# Editing a nanobody against an Alteromonas DUF3224 protein

The starting design was a nanobody (VHH) modelled against a DUF3224 domain-containing protein from Alteromonas. Its CDR2 lay across a largely hydrophobic face of the target's strands, while CDR1 and CDR3 mainly met nearby loops.

Target sequence: MKKIVGEFDVELNPVEPTFMADDDNTVNRMTISKTYKGELSASGKGEMLSVVTPVQGSAGYVAMEIIKGSVEGKTGAFVVQHSGIMGPSGEALNIPIIPNSGSGELSGIVGSMQIKVNNGKHYYELEYGLQEPD

Starting nanobody: QVQLVESGGGLVQAGGSLRLSCAASGFTVSDSDPAWYRQAPGKEREWVAAIHRFFGVTRYADSVKGRFTISRDNAKNTVYLQMNSLKPEDTAVYYCNVLHLDENGKYHEYWGQGTQVTVSA

The predicted pose of the binder on its target:
Amino acid sequence: MKKIVGEFDVELNPVEPTFMADDDNTVNRMTISKTYKGELSASGKGEMLSVVTPVQGSAGYVAMEIIKGSVEGKTGAFVVQHSGIMGPSGEALNIPIIPNSGSGELSGIVGSMQIKVNNGKHYYELEYGLQEPD
Amino acid sequence: QVQLVESGGGLVQAGGSLRLSCAASGFTVSDSDPAWYRQAPGKEREWVAAIHRFFGVTRYADSVKGRFTISRDNAKNTVYLQMNSLKPEDTAVYYCNVLHLDENGKYHEYWGQGTQVTVSA
Repeated sequence: MKKIVGEFDVELNPVEPTFMADDDNTVNRMTISKTYKGELSASGKGEMLSVVTPVQGSAGYVAMEIIKGSVEGKTGAFVVQHSGIMGPSGEALNIPIIPNSGSGELSGIVGSMQIKVNNGKHYYELEYGLQEPD
Repeated sequence: QVQLVESGGGLVQAGGSLRLSCAASGFTVSDSDPAWYRQAPGKEREWVAAIHRFFGVTRYADSVKGRFTISRDNAKNTVYLQMNSLKPEDTAVYYCNVLHLDENGKYHEYWGQGTQVTVSA
């Protein structure tokens, strides 16, 4: 398993959700558009569904994101799944690569991503390997 | 040292507008969950508006929806409350509040000193 780090830009654009809560929870649906820079040089596109609760800082989300470009010079695409819970007691984000979602030179890619925001800048850490099908 | 400094309060006639500012130092607003509260004389402090740090989603109390807008400028490390169509019942001391998650995963709650908003009939 190899580990690469870098920055990304992200744009989240709201779209109308197909349902709403009957209480003070707020349902949000957003498109994801990312540009990954560095050894992961790629675009990301996806959608997320989230709920922001009436408790400040408390929320959860799920997302699907297709990443297309290059990983350390190997060209292809793969898919990550996001799940995240945030609140006053901390954050828990999980962003695994969906097995068998790799294509091109990224066929057989496995691993996971971490993301962090610091001073308004977005950073990724991708831990990955390439598995032979045989 | 952490500070929140509010400004922009004052006297305004009903129907007017004010913009409150909350300048933060000692931590980064972009990594935090900001909010505005207010307290009128003889009443309990009430929540007014908030931004979620991760999604940028804004939420508002029913009494201010459509009239007030919370925003932030990460480059200036500042939170704003734009108040339009002001009513006498909006008269209160307005407080900036921030929940900041440090790198050890611990939340810190910070309050400003408050700024008076008075809306005359």

All structures and outcomes here were computed, not measured in a laboratory. Residues are numbered sequentially along each chain, not by an antibody scheme. Every edit is to the nanobody, and each trial was compared with the baseline, the best design up to then.

## Trial 1: S30T

S30 in CDR1 hydrogen-bonded to the backbone of target G120. S30T ranked about the same and was not kept. Threonine rested against G120 without the bond, apparently an even trade.

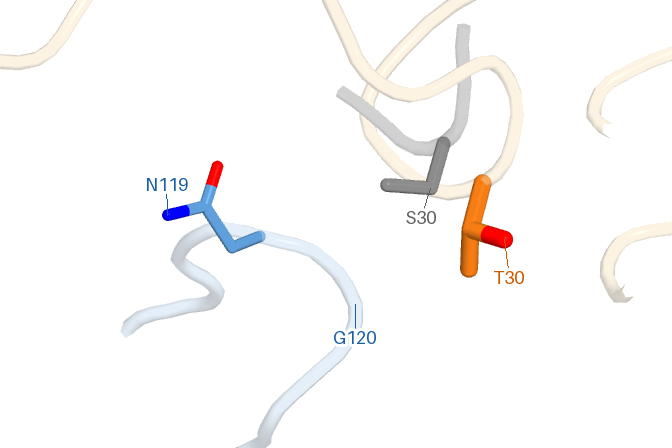
S30T beside target N119 and G120, with the old side chain gray, the new one orange and target residues blue. Here and below, any dashes link polar atoms that lie close in one sampled model; the discussion ignores those that don't recur across predictions.

## Trial 2: Y107R

Y107 in CDR3 lay against target G87 and P88, hydrogen-bonding to the G87 backbone. Y107R left predicted binding essentially unchanged, so tyrosine stayed. Arginine touched target P88 and S89, which may have offset the lost bond.

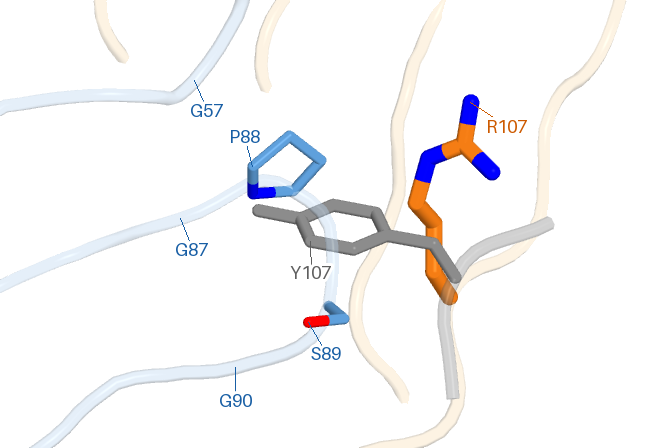
Y107R near target G87, P88 and S89.

## Trial 3: H52L+Y107F

H52 in CDR2 sat among target V52, G57, A59 and M86 and bonded to the G57 backbone, while binder Y107 bonded to target G87. The pair ranked far worse and was dropped. No reliable pose emerged. Both edits removed hydrogen-bonding groups, and either could have been responsible.

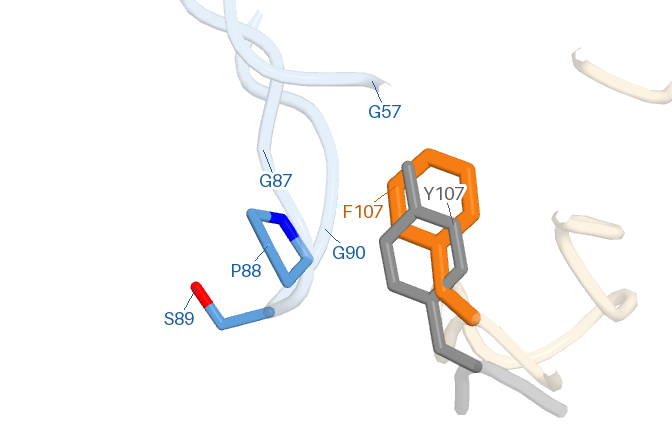
Y107F near target G57, G87 and P88.

## Trial 4: L101V+E103W

In CDR3, L101 touched target E91, and E103 had no consistent partner. L101V+E103W was predicted to stabilize the complex and became the baseline. Valine made no lasting contact, and tryptophan only grazed target K116 and N118, so the contacts do not explain the gain.

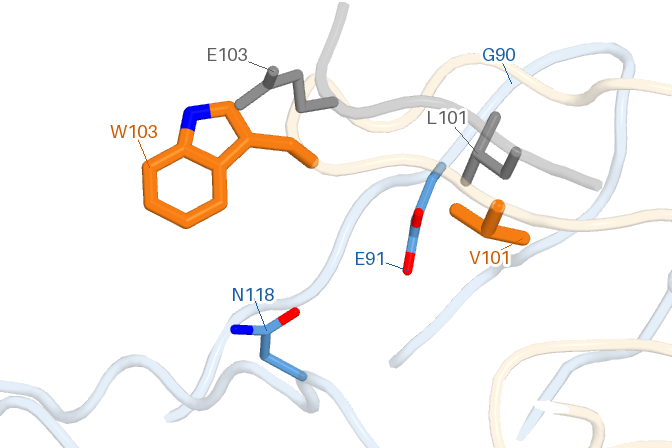
L101V+E103W with target G90, E91 and N118.

## Trial 5: V57G+N97H

V57 in CDR2 rested on target N28 and V52, and N97 in CDR3 hydrogen-bonded to target Q56. The variant was predicted to bind far worse and was discarded. Histidine kept the Q56 bond, whereas glycine lost valine's contacts. Lost packing and a looser CDR2 are plausible causes, though the bulkier histidine may have contributed.

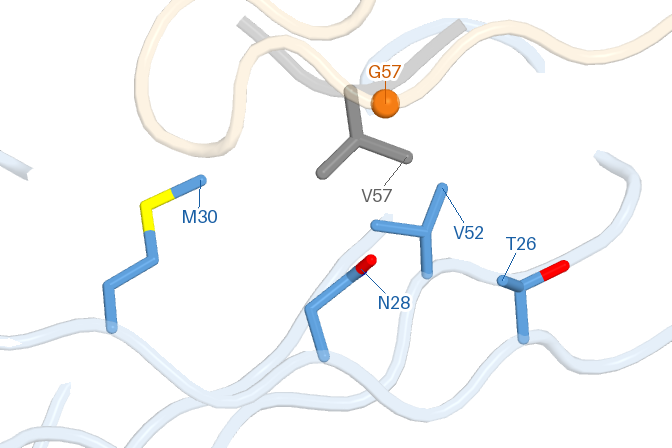
V57G opposite target N28 and V52.

## Trial 6: Y107F

This edit removed only the hydroxyl of Y107, which bonded to the backbone of target G87. It ranked worse, and the baseline stood. Phenylalanine still touched target G87 and P88, along with G90, suggesting that ring packing could not make up for the missing polar tip.

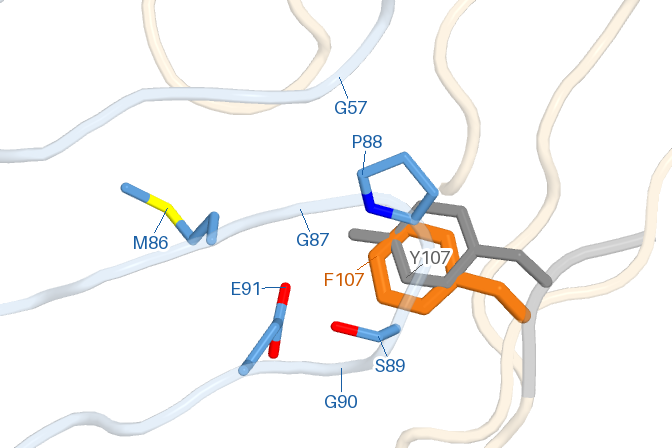
Y107F alongside target G87, P88 and G90.

## Trial 7: S30E+V57T

In the baseline, S30 merely brushed target N119 and G120, while binder V57 contacted target N28 and V52. S30E+V57T was predicted to bind better and was carried forward. Glutamate leaned on G120. Threonine touched target T26 and V52 and hydrogen-bonded to N28, probably suiting this partly polar patch because it adds a hydroxyl to valine's shape. Elsewhere, binder Y107 gained packing and a hydrogen bond with target E91, and binder F54 lost target Y61. Neither edit can be credited alone.

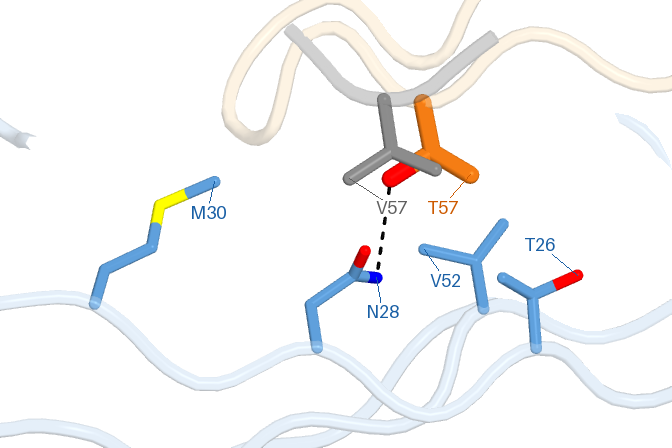
V57T with target T26, N28 and V52.

## Trial 8: F54I

F54 in CDR2 lay against target L12, M48 and M86. F54I ranked better and became the baseline. Of those partners, isoleucine kept only M86. Binder Y107 gained target G90, while binder D31 and F55 lost packing with target N118 and M86, respectively. A smaller hydrophobic side chain may have let the loops settle more comfortably, but the contacts offer no clear explanation.

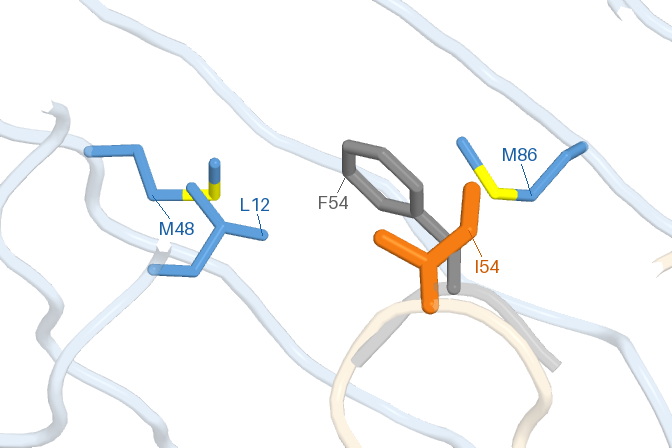
F54I among target L12, M48 and M86.

## Trial 9: D31G+N104I

D31 in CDR1 hydrogen-bonded to the backbone of target N119 and G120, and N104 in CDR3 skimmed target K116. Together the edits were predicted to destabilize the complex greatly and were rejected. Neither new residue held a contact. Binder A35 and Y107 also lost packing with target Q56 and E91, respectively, though binder F55 regained target M86. Losing the aspartate's bonds seems the likelier cause, but it was not tested separately.

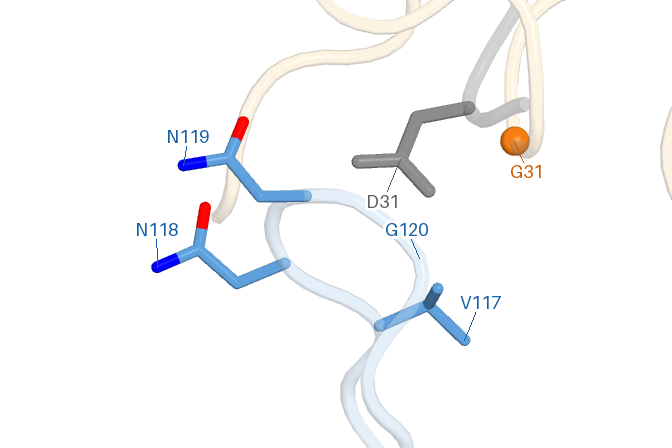
D31G next to target N118, N119 and G120.

## Trial 10: H52T+V98H

Binder H52 touched target V52, G57 and A59 and bonded to the G57 backbone, while V98 in CDR3 hardly reached target Q56. This variant ranked far worse and was set aside. It could not be placed with confidence. Threonine may be too short to stand in for histidine, or V98H may have disturbed CDR3.

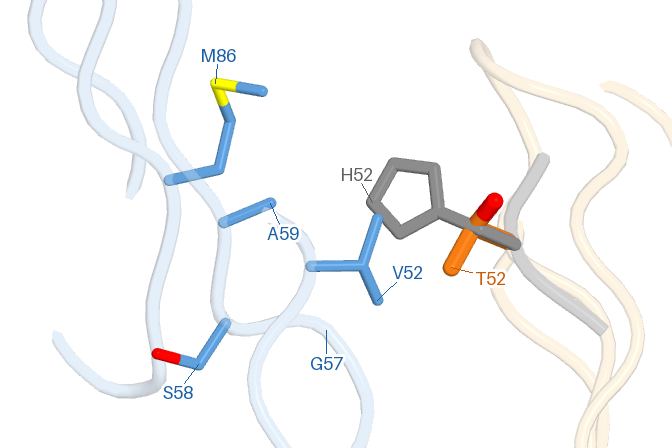
H52T facing target V52, G57 and A59.

## Trial 11: G105L+Y107L

G105 in CDR3 grazed target G90 and E91. Binder Y107 lay along both, as well as target G87 and P88, and kept its G87 bond. Predicted binding was far worse with the leucines, and neither was kept. The pose was uncertain. Added bulk may have strained the loop at 105, while 107 lost its polar group.

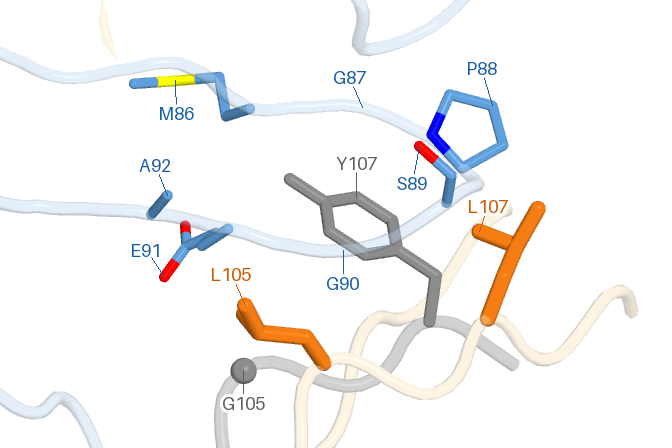
G105L+Y107L laid onto the baseline pose, near target G87, P88, G90 and E91.

## Trial 12: R53V+F55Y

In CDR2, R53 formed a salt bridge with target E91, and F55 nestled among target M30, M48, S50, V52, A59 and Y61. The pair ranked far worse, leaving the baseline in place. Without a dependable pose, the cause can only be inferred: valine cannot form the salt bridge, and tyrosine could bury a hydroxyl in a mostly nonpolar patch.

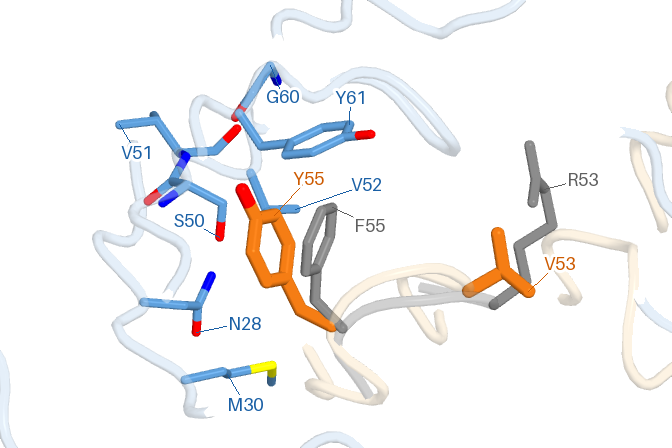
R53V+F55Y laid onto the baseline pose, near target M30, S50, V52 and Y61.

## Trial 13: D31N+F55S

Binder D31 bonded to the target backbone at N119 and G120, and binder F55 covered the patch around target M48 and V52. The edits were predicted to destabilize the complex severely and were dropped. No trustworthy pose resulted. Small, polar serine would probably leave that patch uncovered, although losing the aspartate's charge may also have mattered.

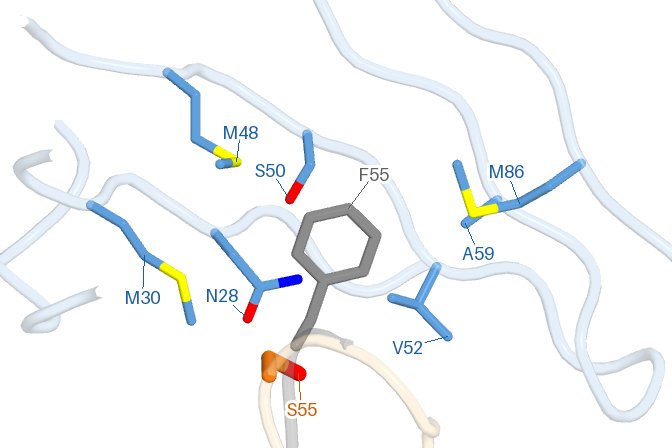
F55S laid onto the baseline pose, with target M30, M48, V52 and A59.

## Trial 14: Y107F

Y107 now touched target G87, P88, G90 and E91, still bonding to the G87 backbone. On this baseline Y107F ranked far worse and was again discarded. Phenylalanine kept all those neighbors but lost the bond. Since arginine had been tolerated earlier without that bond, the preference may be for a polar group generally.

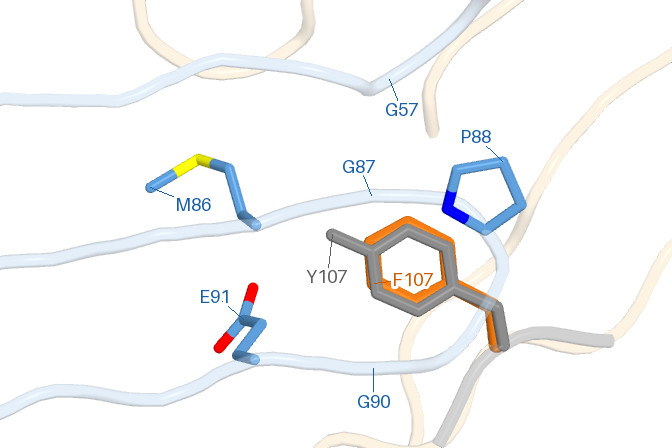
Y107F beside target G87, P88, G90 and E91.

## Trial 15: D33N+W103E

D33 in CDR1 touched target G57 and bonded through its own backbone to target Q56. Binder W103 by now rested on target K116, N118 and Y123. The ranking barely moved, and the baseline was retained. Asparagine preserved aspartate's contacts, as expected for a backbone bond, while glutamate only brushed target K116, V117 and N118. New contacts may have compensated: binder F55 with target M86, binder V101 with target E91, and a bond from binder Y107 to the target G57 backbone, though Y107 stopped packing against target G87.

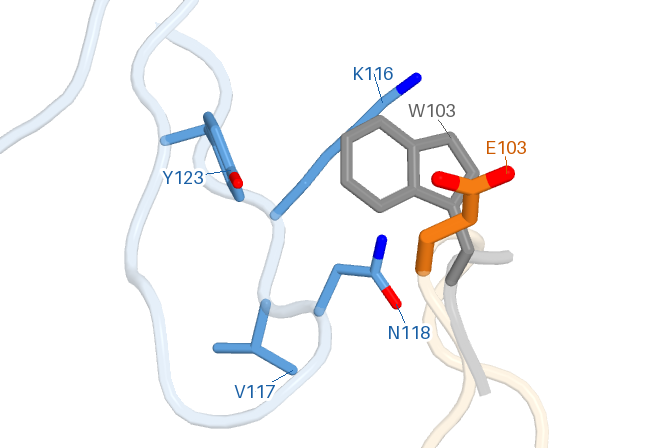
W103E near target K116, N118 and Y123.

## Trial 16: R59Q+Y107N

R59 in CDR2 bonded to the backbone of target D24 and touched target P54, while binder Y107 held the target's G87 loop. Predicted binding was about level, so the edits were not adopted. Glutamine kept arginine's contacts and added bonds to target T26 and the T53 backbone. Asparagine bonded to the backbone of target G87 and P88, lay along P88 to G90, and paired backbone to backbone with S89. Target M86 traded binder I54 for F55. These amides apparently made up for lost bulk with hydrogen bonds.

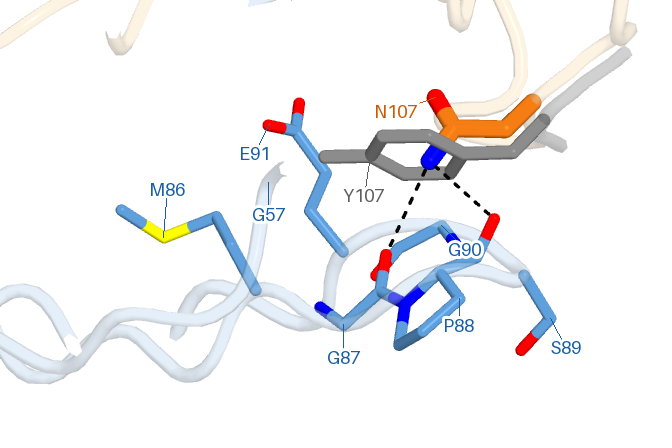
Y107N with target G87, P88, S89 and G90.

## The final design and what the target wants

The best design came from trial 8. It carried S30E+F54I+V57T+L101V+E103W and ranked far better than the start, with a confidently predicted interface.

Final nanobody: QVQLVESGGGLVQAGGSLRLSCAASGFTVEDSDPAWYRQAPGKEREWVAAIHRIFGTTRYADSVKGRFTISRDNAKNTVYLQMNSLKPEDTAVYYCNVLHVDWNGKYHEYWGQGTQVTVSA

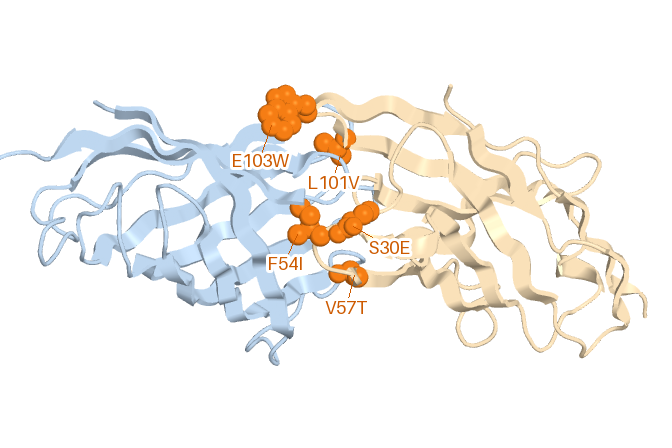
The final complex, with the target pale blue, the nanobody pale orange and side chains that differ from the start as orange spheres.

The predictions favor a hydrophobic CDR2 center ringed by polar contacts. On the binder, that means F55 over the target's strands, isoleucine rather than phenylalanine at 54, H52 bonded to target G57, R53 paired with target E91, and T57 bonded to target N28. The target's loop backbones appear to want hydrogen-bonding partners, supplied by binder D31 and a polar residue at 107. Binder positions 30, 33, 59 and 103 seem more forgiving.

The clearest thing to avoid is phenylalanine at 107. The predictions also discourage replacing H52, R53 or F55, putting glycine at 31 or 57, and adding bulk at 105, although those warnings rest on paired edits.